# Fitting a minibinder to the loops of a PAAR domain

The surface this binder covers is a patchwork of loops on a PAAR domain-containing protein from Oxalobacteraceae. It takes in a glycine-rich stretch near the N-terminus, a short run of threonine, valine and methionine, and a patch where alanine and arginine lie alongside tyrosines.

The target sequence is: MKHQGRGVIRLGDKTDHGGTVSSASSSTTVMGVTAALAGDMTVCPKCKGSFPIQADGAGARHQGQPYAYDGDKTACGAKLITSL

The starting design, a 93-residue helical minibinder, is: SISPKAKRLITKFIKKLKSGKLEGKTDIDDIEAMLAEEIKAMSASDVKQALKIVDDMADNPEKFGLSGKNLQNQIDKTDQLLIILLQRLMKLK

Binder residues 26 to 29, where a loop enters helix 2, lie along target T29 to G32. Helix 4 spans target Q4 to G7, T28, A60, R61, Y67 and Y69, while helix 3 reaches target Q4.

Each candidate mutates the working design, the best binder so far, and is compared with it. All structures and changes in binding here are computed predictions, and none has been measured.

## 1. T26L/I83F/L86Q

Would T26L/I83F/L86Q be worth keeping? No, predicted binding declines. In the working design, loop residue T26 pairs its backbone with target T29. On helix 4, I83 rests against target A60 and Y67, and L86 against target Q4 and Y69. The candidate cannot be placed reliably, so extra bulk at 83 is only one possible cause.

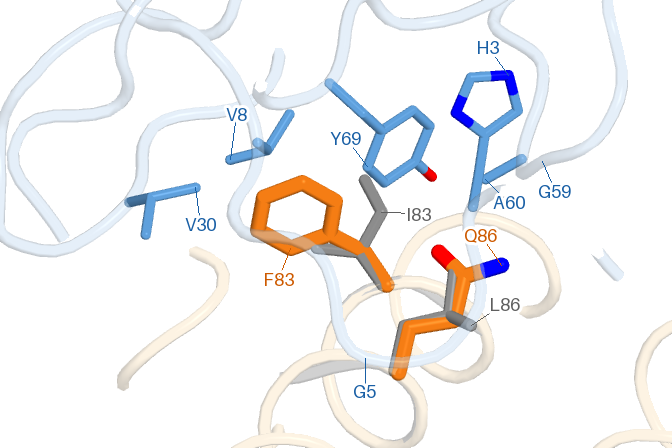
I83F and L86Q overlaid on the earlier pose near target V8, A60 and Y69, with old side chains gray, new ones orange and target residues blue. Dashes in these pictures mark polar contacts in a single prediction; only those that persist from model to model count as bonds in the text.

## 2. D27L/D29K/L89D

Is predicted binding preserved with D27L/D29K/L89D? No, it is reduced. Binder D27 hydrogen-bonds to target T29 and the G32 backbone, binder D29 to the target M31 backbone, and binder L89 leans on target Q4. Leucine's side chain cannot make the bonds at 27, which may matter, but there is no dependable structure to check.

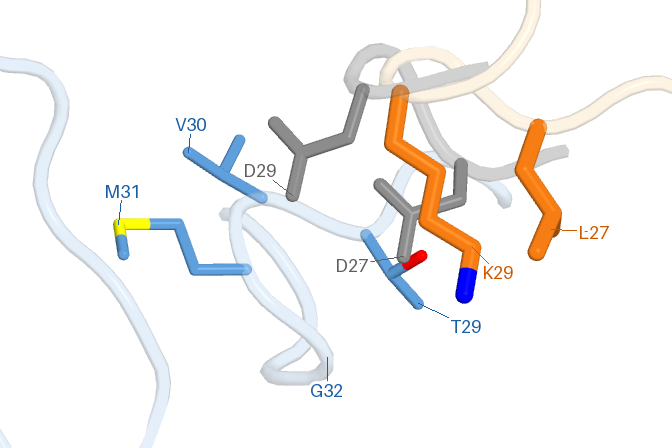
D27L and D29K overlaid on the earlier pose beside target T29, M31 and G32.

## 3. D27N/D79Q/K93L

Consider D27N/D79Q/K93L: does predicted binding drop? Yes, it does. The mutations neutralize binder D27 beside target T29, lengthen and neutralize helix 4's D79 against target R61, and replace the terminal lysine that grazes target Q4. The new arrangement is uncertain, and no single mutation can be blamed.

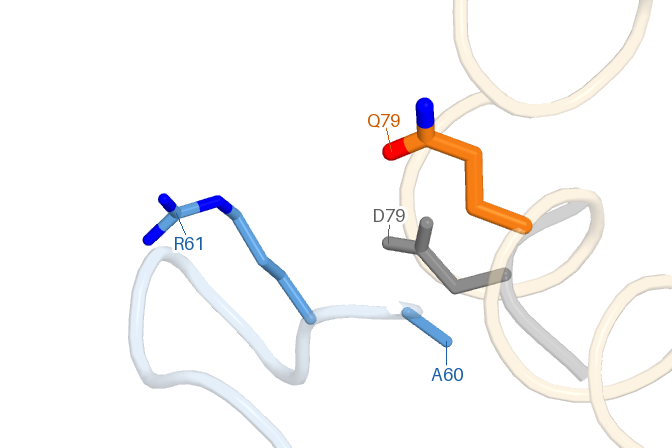
D79Q overlaid on the earlier pose beside target A60 and R61.

## 4. M90Q

If M90Q were adopted, would it help? Not especially; modelled binding barely changes. Near the end of helix 4, methionine lies across target G5, R6 and G7. Glutamine still touches G5 and hydrogen-bonds to the G7 backbone. Glycines leave their backbone accessible, so a polar bond plausibly offsets the lost packing. The working design keeps M90.

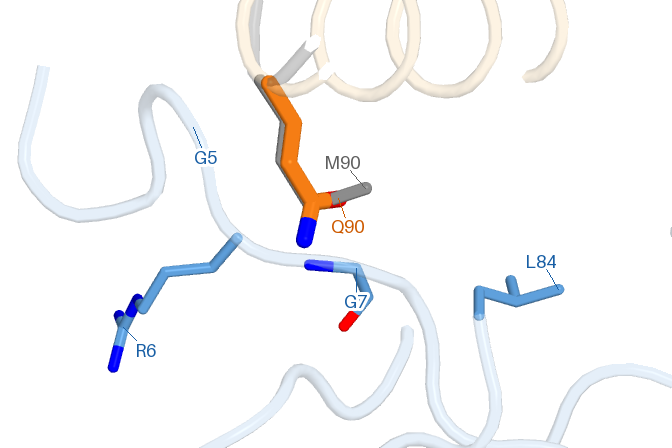
M90Q beside target G5, R6 and G7.

## 5. L82Y

Does predicted binding survive L82Y? Yes, it is essentially preserved. Leucine on helix 4 touches target A60, and the larger tyrosine also reaches G59. Other binder residues pick up contacts with target M1, H3 and Q63. The wider footprint brings no clear advantage, and L82 stays.

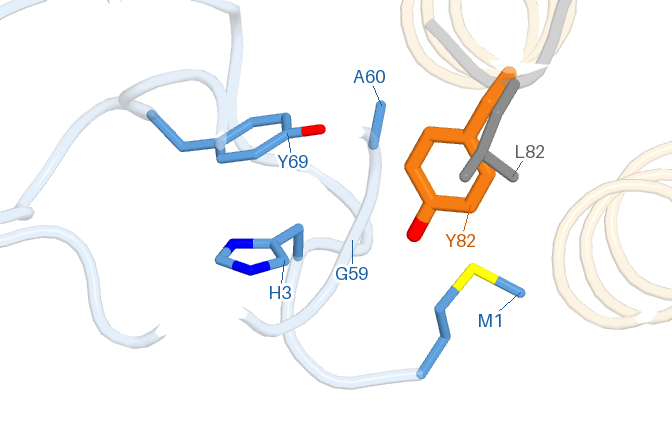
L82Y with target H3, G59 and A60.

## 6. I28K

Does I28K lower predicted binding? Yes, it falls. At the start of helix 2, I28 pairs its backbone with target T29 and sets its side chain against target V30. The lysine version has no trustworthy placement, but a charge is probably a poor match for that nonpolar neighbor.

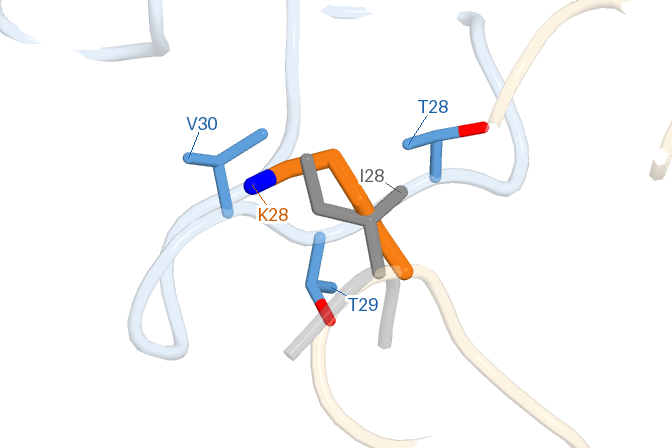
I28K overlaid on the earlier pose beside target T28, T29 and V30.

## 7. D27T/I28L/Q87R

Is D27T/I28L/Q87R worth adopting? No, computed binding weakens. Binder D27 and I28 hold the target loop around T29 and V30, while Q87 on helix 4 only brushes target V8, V30 and L84. Altered loop contacts or a charge near those nonpolar residues could be responsible, though the new geometry is unresolved.

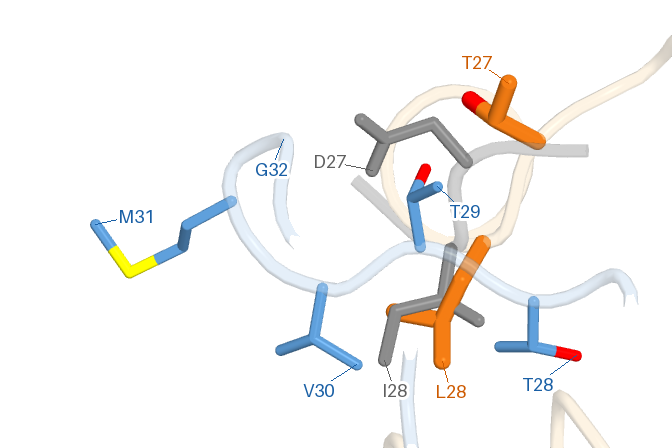
D27T and I28L overlaid on the earlier pose along target T28 to G32.

## 8. D79I

Is modelled binding preserved with D79I? No, it is reduced. Aspartate on helix 4 sits against target R61. Isoleucine is branched near the backbone and has no polar group, so it may suit that spot less well. Its own contacts cannot be assigned with confidence.

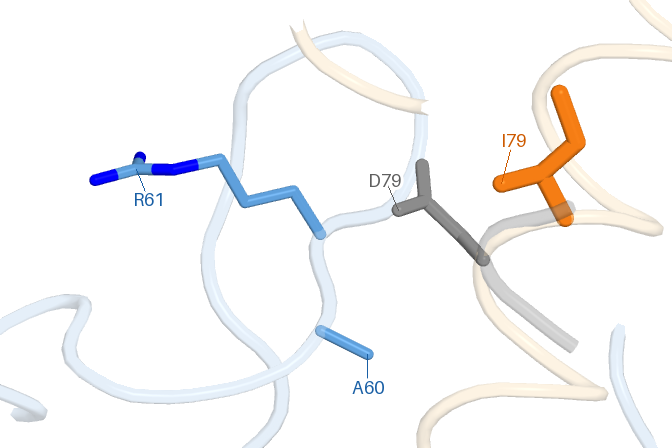
D79I overlaid on the earlier pose near target A60 and R61.

## 9. D79R

Now take D79R: does predicted binding drop? Yes, it drops. A long, positive side chain replaces a short, negative one next to target R61. Repulsion or crowding would be a reasonable explanation, although no reliable complex is available to show either.

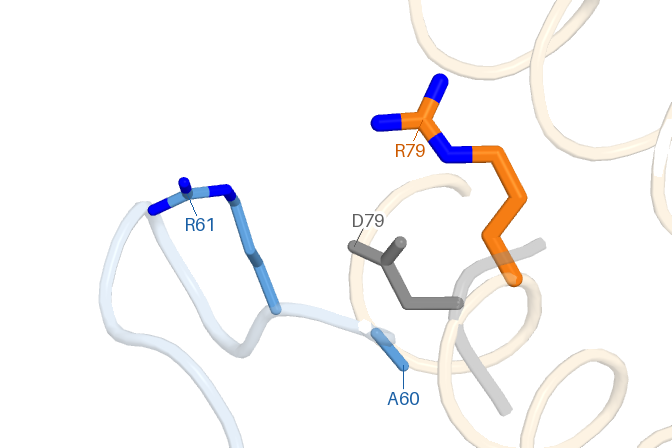
D79R overlaid on the earlier pose with target A60 and R61.

## 10. D79N/L86D/K91R

Would D79N/L86D/K91R be worth keeping? Yes, predicted binding improves greatly, and this becomes the working design. All three mutations lie on helix 4. N79 keeps the contact with target R61, adds A60 and hydrogen-bonds to the R61 backbone. Given the isoleucine and arginine results, a short polar side chain seems to suit this position.

Where L86 rested on target Q4 and Y69, D86 meets target H3 and G5 and hydrogen-bonds to the G5 and R6 backbone. Exposed backbone NH groups are natural partners for a carboxylate. On helix 3, binder L51 and D55 also engage target H3. Position 91 makes no lasting contact before or after, so 79 and 86 are the likelier contributors, though their effects cannot be separated.

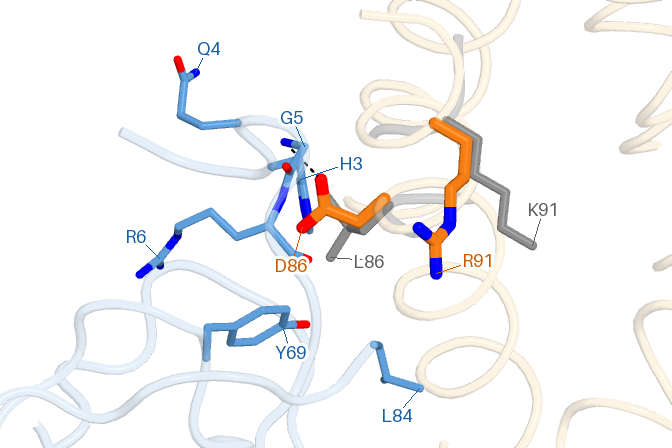
L86D and K91R, with target H3, Q4, G5, R6 and Y69.

## 11. Q80M

Is predicted binding preserved with Q80M? It is preserved and improved, so M80 joins the working design. Glutamine on helix 4 both touches and hydrogen-bonds to target T28. Methionine gives up the bond but keeps the contact, and binder M90 now reaches target L84. A flexible nonpolar chain may fit threonine's methyl group well while costing less to remove from water.

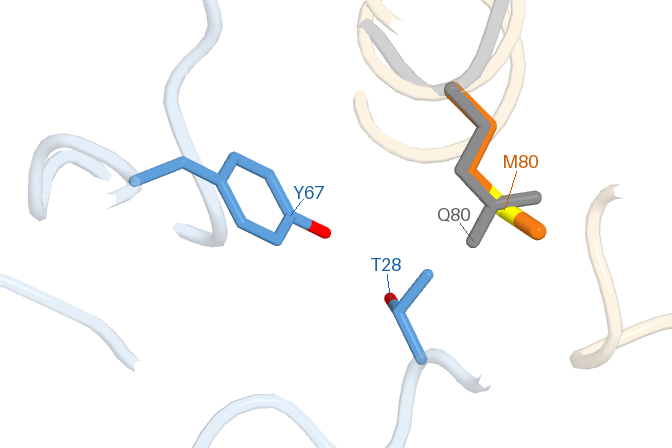
Q80M with target T28 and Y67.

## 12. I28V/D29L/K93Q

Consider I28V/D29L/K93Q: does modelled binding drop? No, it climbs, and all three mutations carry forward. V28 retains the backbone pairing with target T29 and the contact with V30. L29 loses aspartate's hydrogen bond to the target M31 backbone but still lies against that methionine, a plausible hydrophobic match. Next door, binder D27 gains contact with target V30 and bonds to the M31 and G32 backbone.

At the binder's tip, Q93 gives up lysine's bond to the target Q4 backbone. Binder I83, D86 and M90 also lose packing against target A60, G5 and L84, respectively. A better fit around target M31 may outweigh these losses, but no mutation is tested alone.

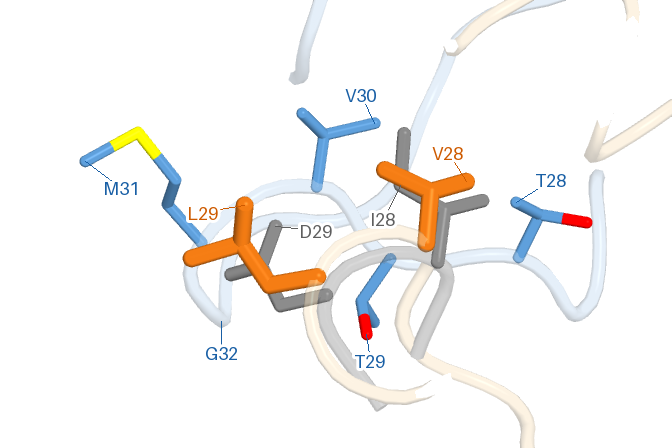
I28V and D29L along target T28 to G32.

## 13. L51K/D76L/M90I

Would adopting L51K/D76L/M90I pay off? Not especially; predicted binding hardly moves, and the working design stands. On helix 3, K51 replaces leucine's packing against target H3 with hydrogen bonds, while binder D55 and L82 lose hold of that histidine. On helix 4, L76 meets target H62, where aspartate only skimmed Q63. I90 keeps methionine's contacts with target G5 and R6 but misses G7. The gains and losses appear to cancel.

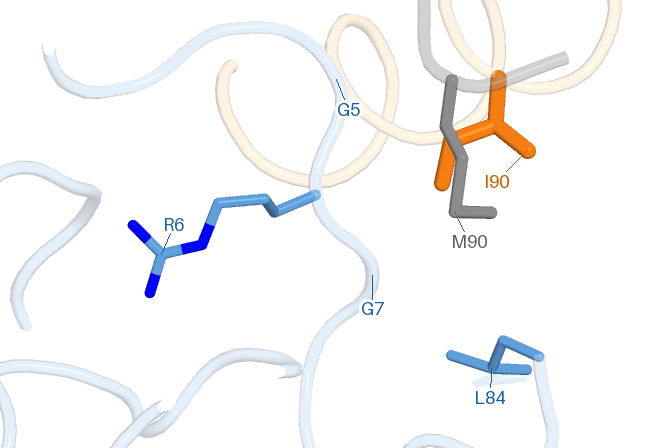
M90I with target G5, R6, G7 and L84.

## 14. T26S/D86N/Q93Y

Does predicted binding hold up with T26S/D86N/Q93Y? No, it is sharply reduced. S26 loses threonine's backbone pairing with target T29 and only grazes target S27 and T28. Y93 lacks even glutamine's light touch on target Q4 and G5.

N86 still contacts target H3 and bonds to the G5 backbone, adding a bond to that of R6, so its local contacts do not explain the decline. However, binder L51 and D55 both let go of target H3. That shift, the loosened loop or the lost charge at 86 could each contribute.

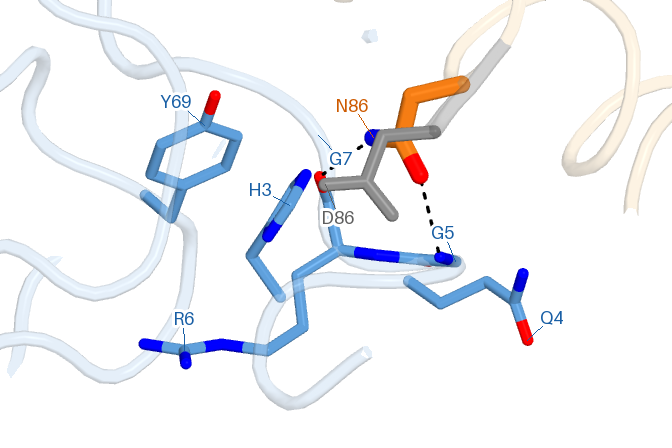
D86N beside target H3, G5 and R6.

## 15. V28R

Does V28R lower computed binding? Yes, steeply. Valine on helix 2 nestles against target V30 while its backbone pairs with target T29. The arginine candidate has no well-defined placement. Together with I28K, this suggests that the site tolerates long, positive side chains poorly.

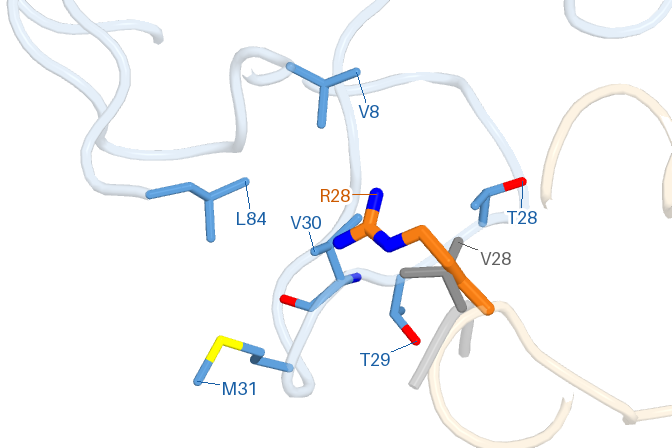
V28R overlaid on the earlier pose near target V8, T29, V30 and L84.

## 16. N79E/L82P/I83R

Would N79E/L82P/I83R be worth keeping? No, predicted binding declines severely. On helix 4, N79 bonds to the target R61 backbone, L82 touches target H3 and A60, and I83 rests on target V8 and Y67. Glutamate cannot donate a hydrogen bond as asparagine can, proline disrupts helices, and arginine brings charge to a nonpolar contact. Without a credible structure, all remain suspects.

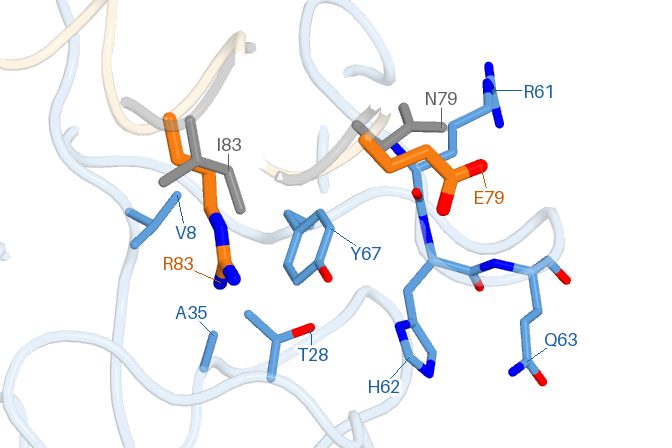
N79E and I83R overlaid on the earlier pose near target V8, R61 and Y67.

## 17. L82H

Is modelled binding preserved with L82H? No, it is greatly reduced. Histidine on helix 4 keeps leucine's contact with target A60 but exchanges target H3 for K2. Binder L51 and D55 lose H3 too, and binder K48 and L51 meet target Q4 instead. Leucine may help seat target H3 between helices 3 and 4. Tyrosine was tolerated here, but in a design that had not yet formed those H3 contacts.

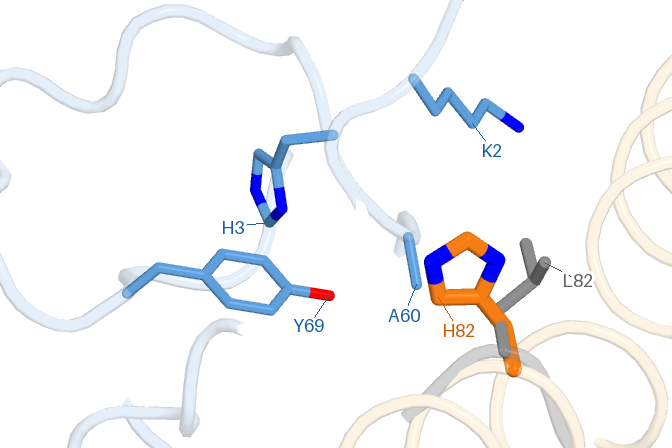
L82H with target K2, H3, A60 and Y69.

## The final design

Candidate 12 is the best overall, with predicted binding far better than that of the start. It carries I28V/D29L/D79N/Q80M/L86D/K91R/K93Q.

Its sequence is: SISPKAKRLITKFIKKLKSGKLEGKTDVLDIEAMLAEEIKAMSASDVKQALKIVDDMADNPEKFGLSGKNLQNQIDKTNMLLIILDQRLMRLQ

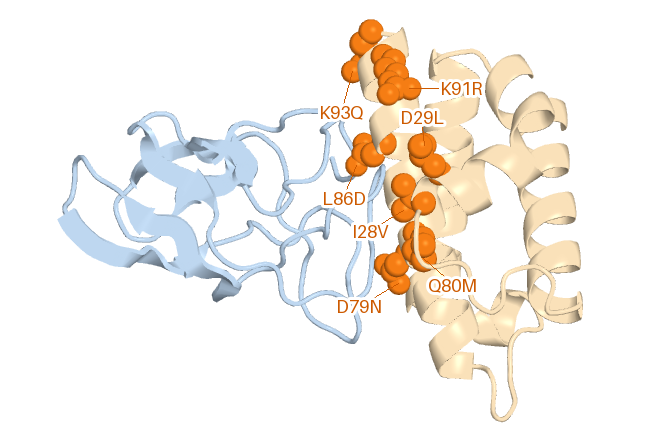
The whole final complex, with the target pale blue, the binder pale orange and side chains that differ from the start as orange spheres.

## What this target wants from a binder

Along target T29 to G32, the predictions favor backbone pairing through binder positions 26 and 28, supported by aspartate's hydrogen bonds at 27. Position 28 does best with a compact hydrophobe, valine or isoleucine, against target V30. The best design also places leucine at 29 against target M31.

On helix 4, they favor a short polar residue at 79, such as asparagine bonding to the target R61 backbone, and methionine at 80 against target T28. The preferred combination has hydrophobic L82 and I83, with D86 bonding to the target G5 backbone. Binder L51, D55, L82 and D86 gather around target H3, and D55 also forms a salt bridge with target K2. Position 90 is more forgiving. Support for L29, N79 and D86 comes only from combined mutations.

The predictions argue against long positive side chains at 28, isoleucine or arginine at 79, and histidine at 82. More tentatively, they discourage changes that loosen the pairing with target T29 or release target H3 without supplying replacement contacts.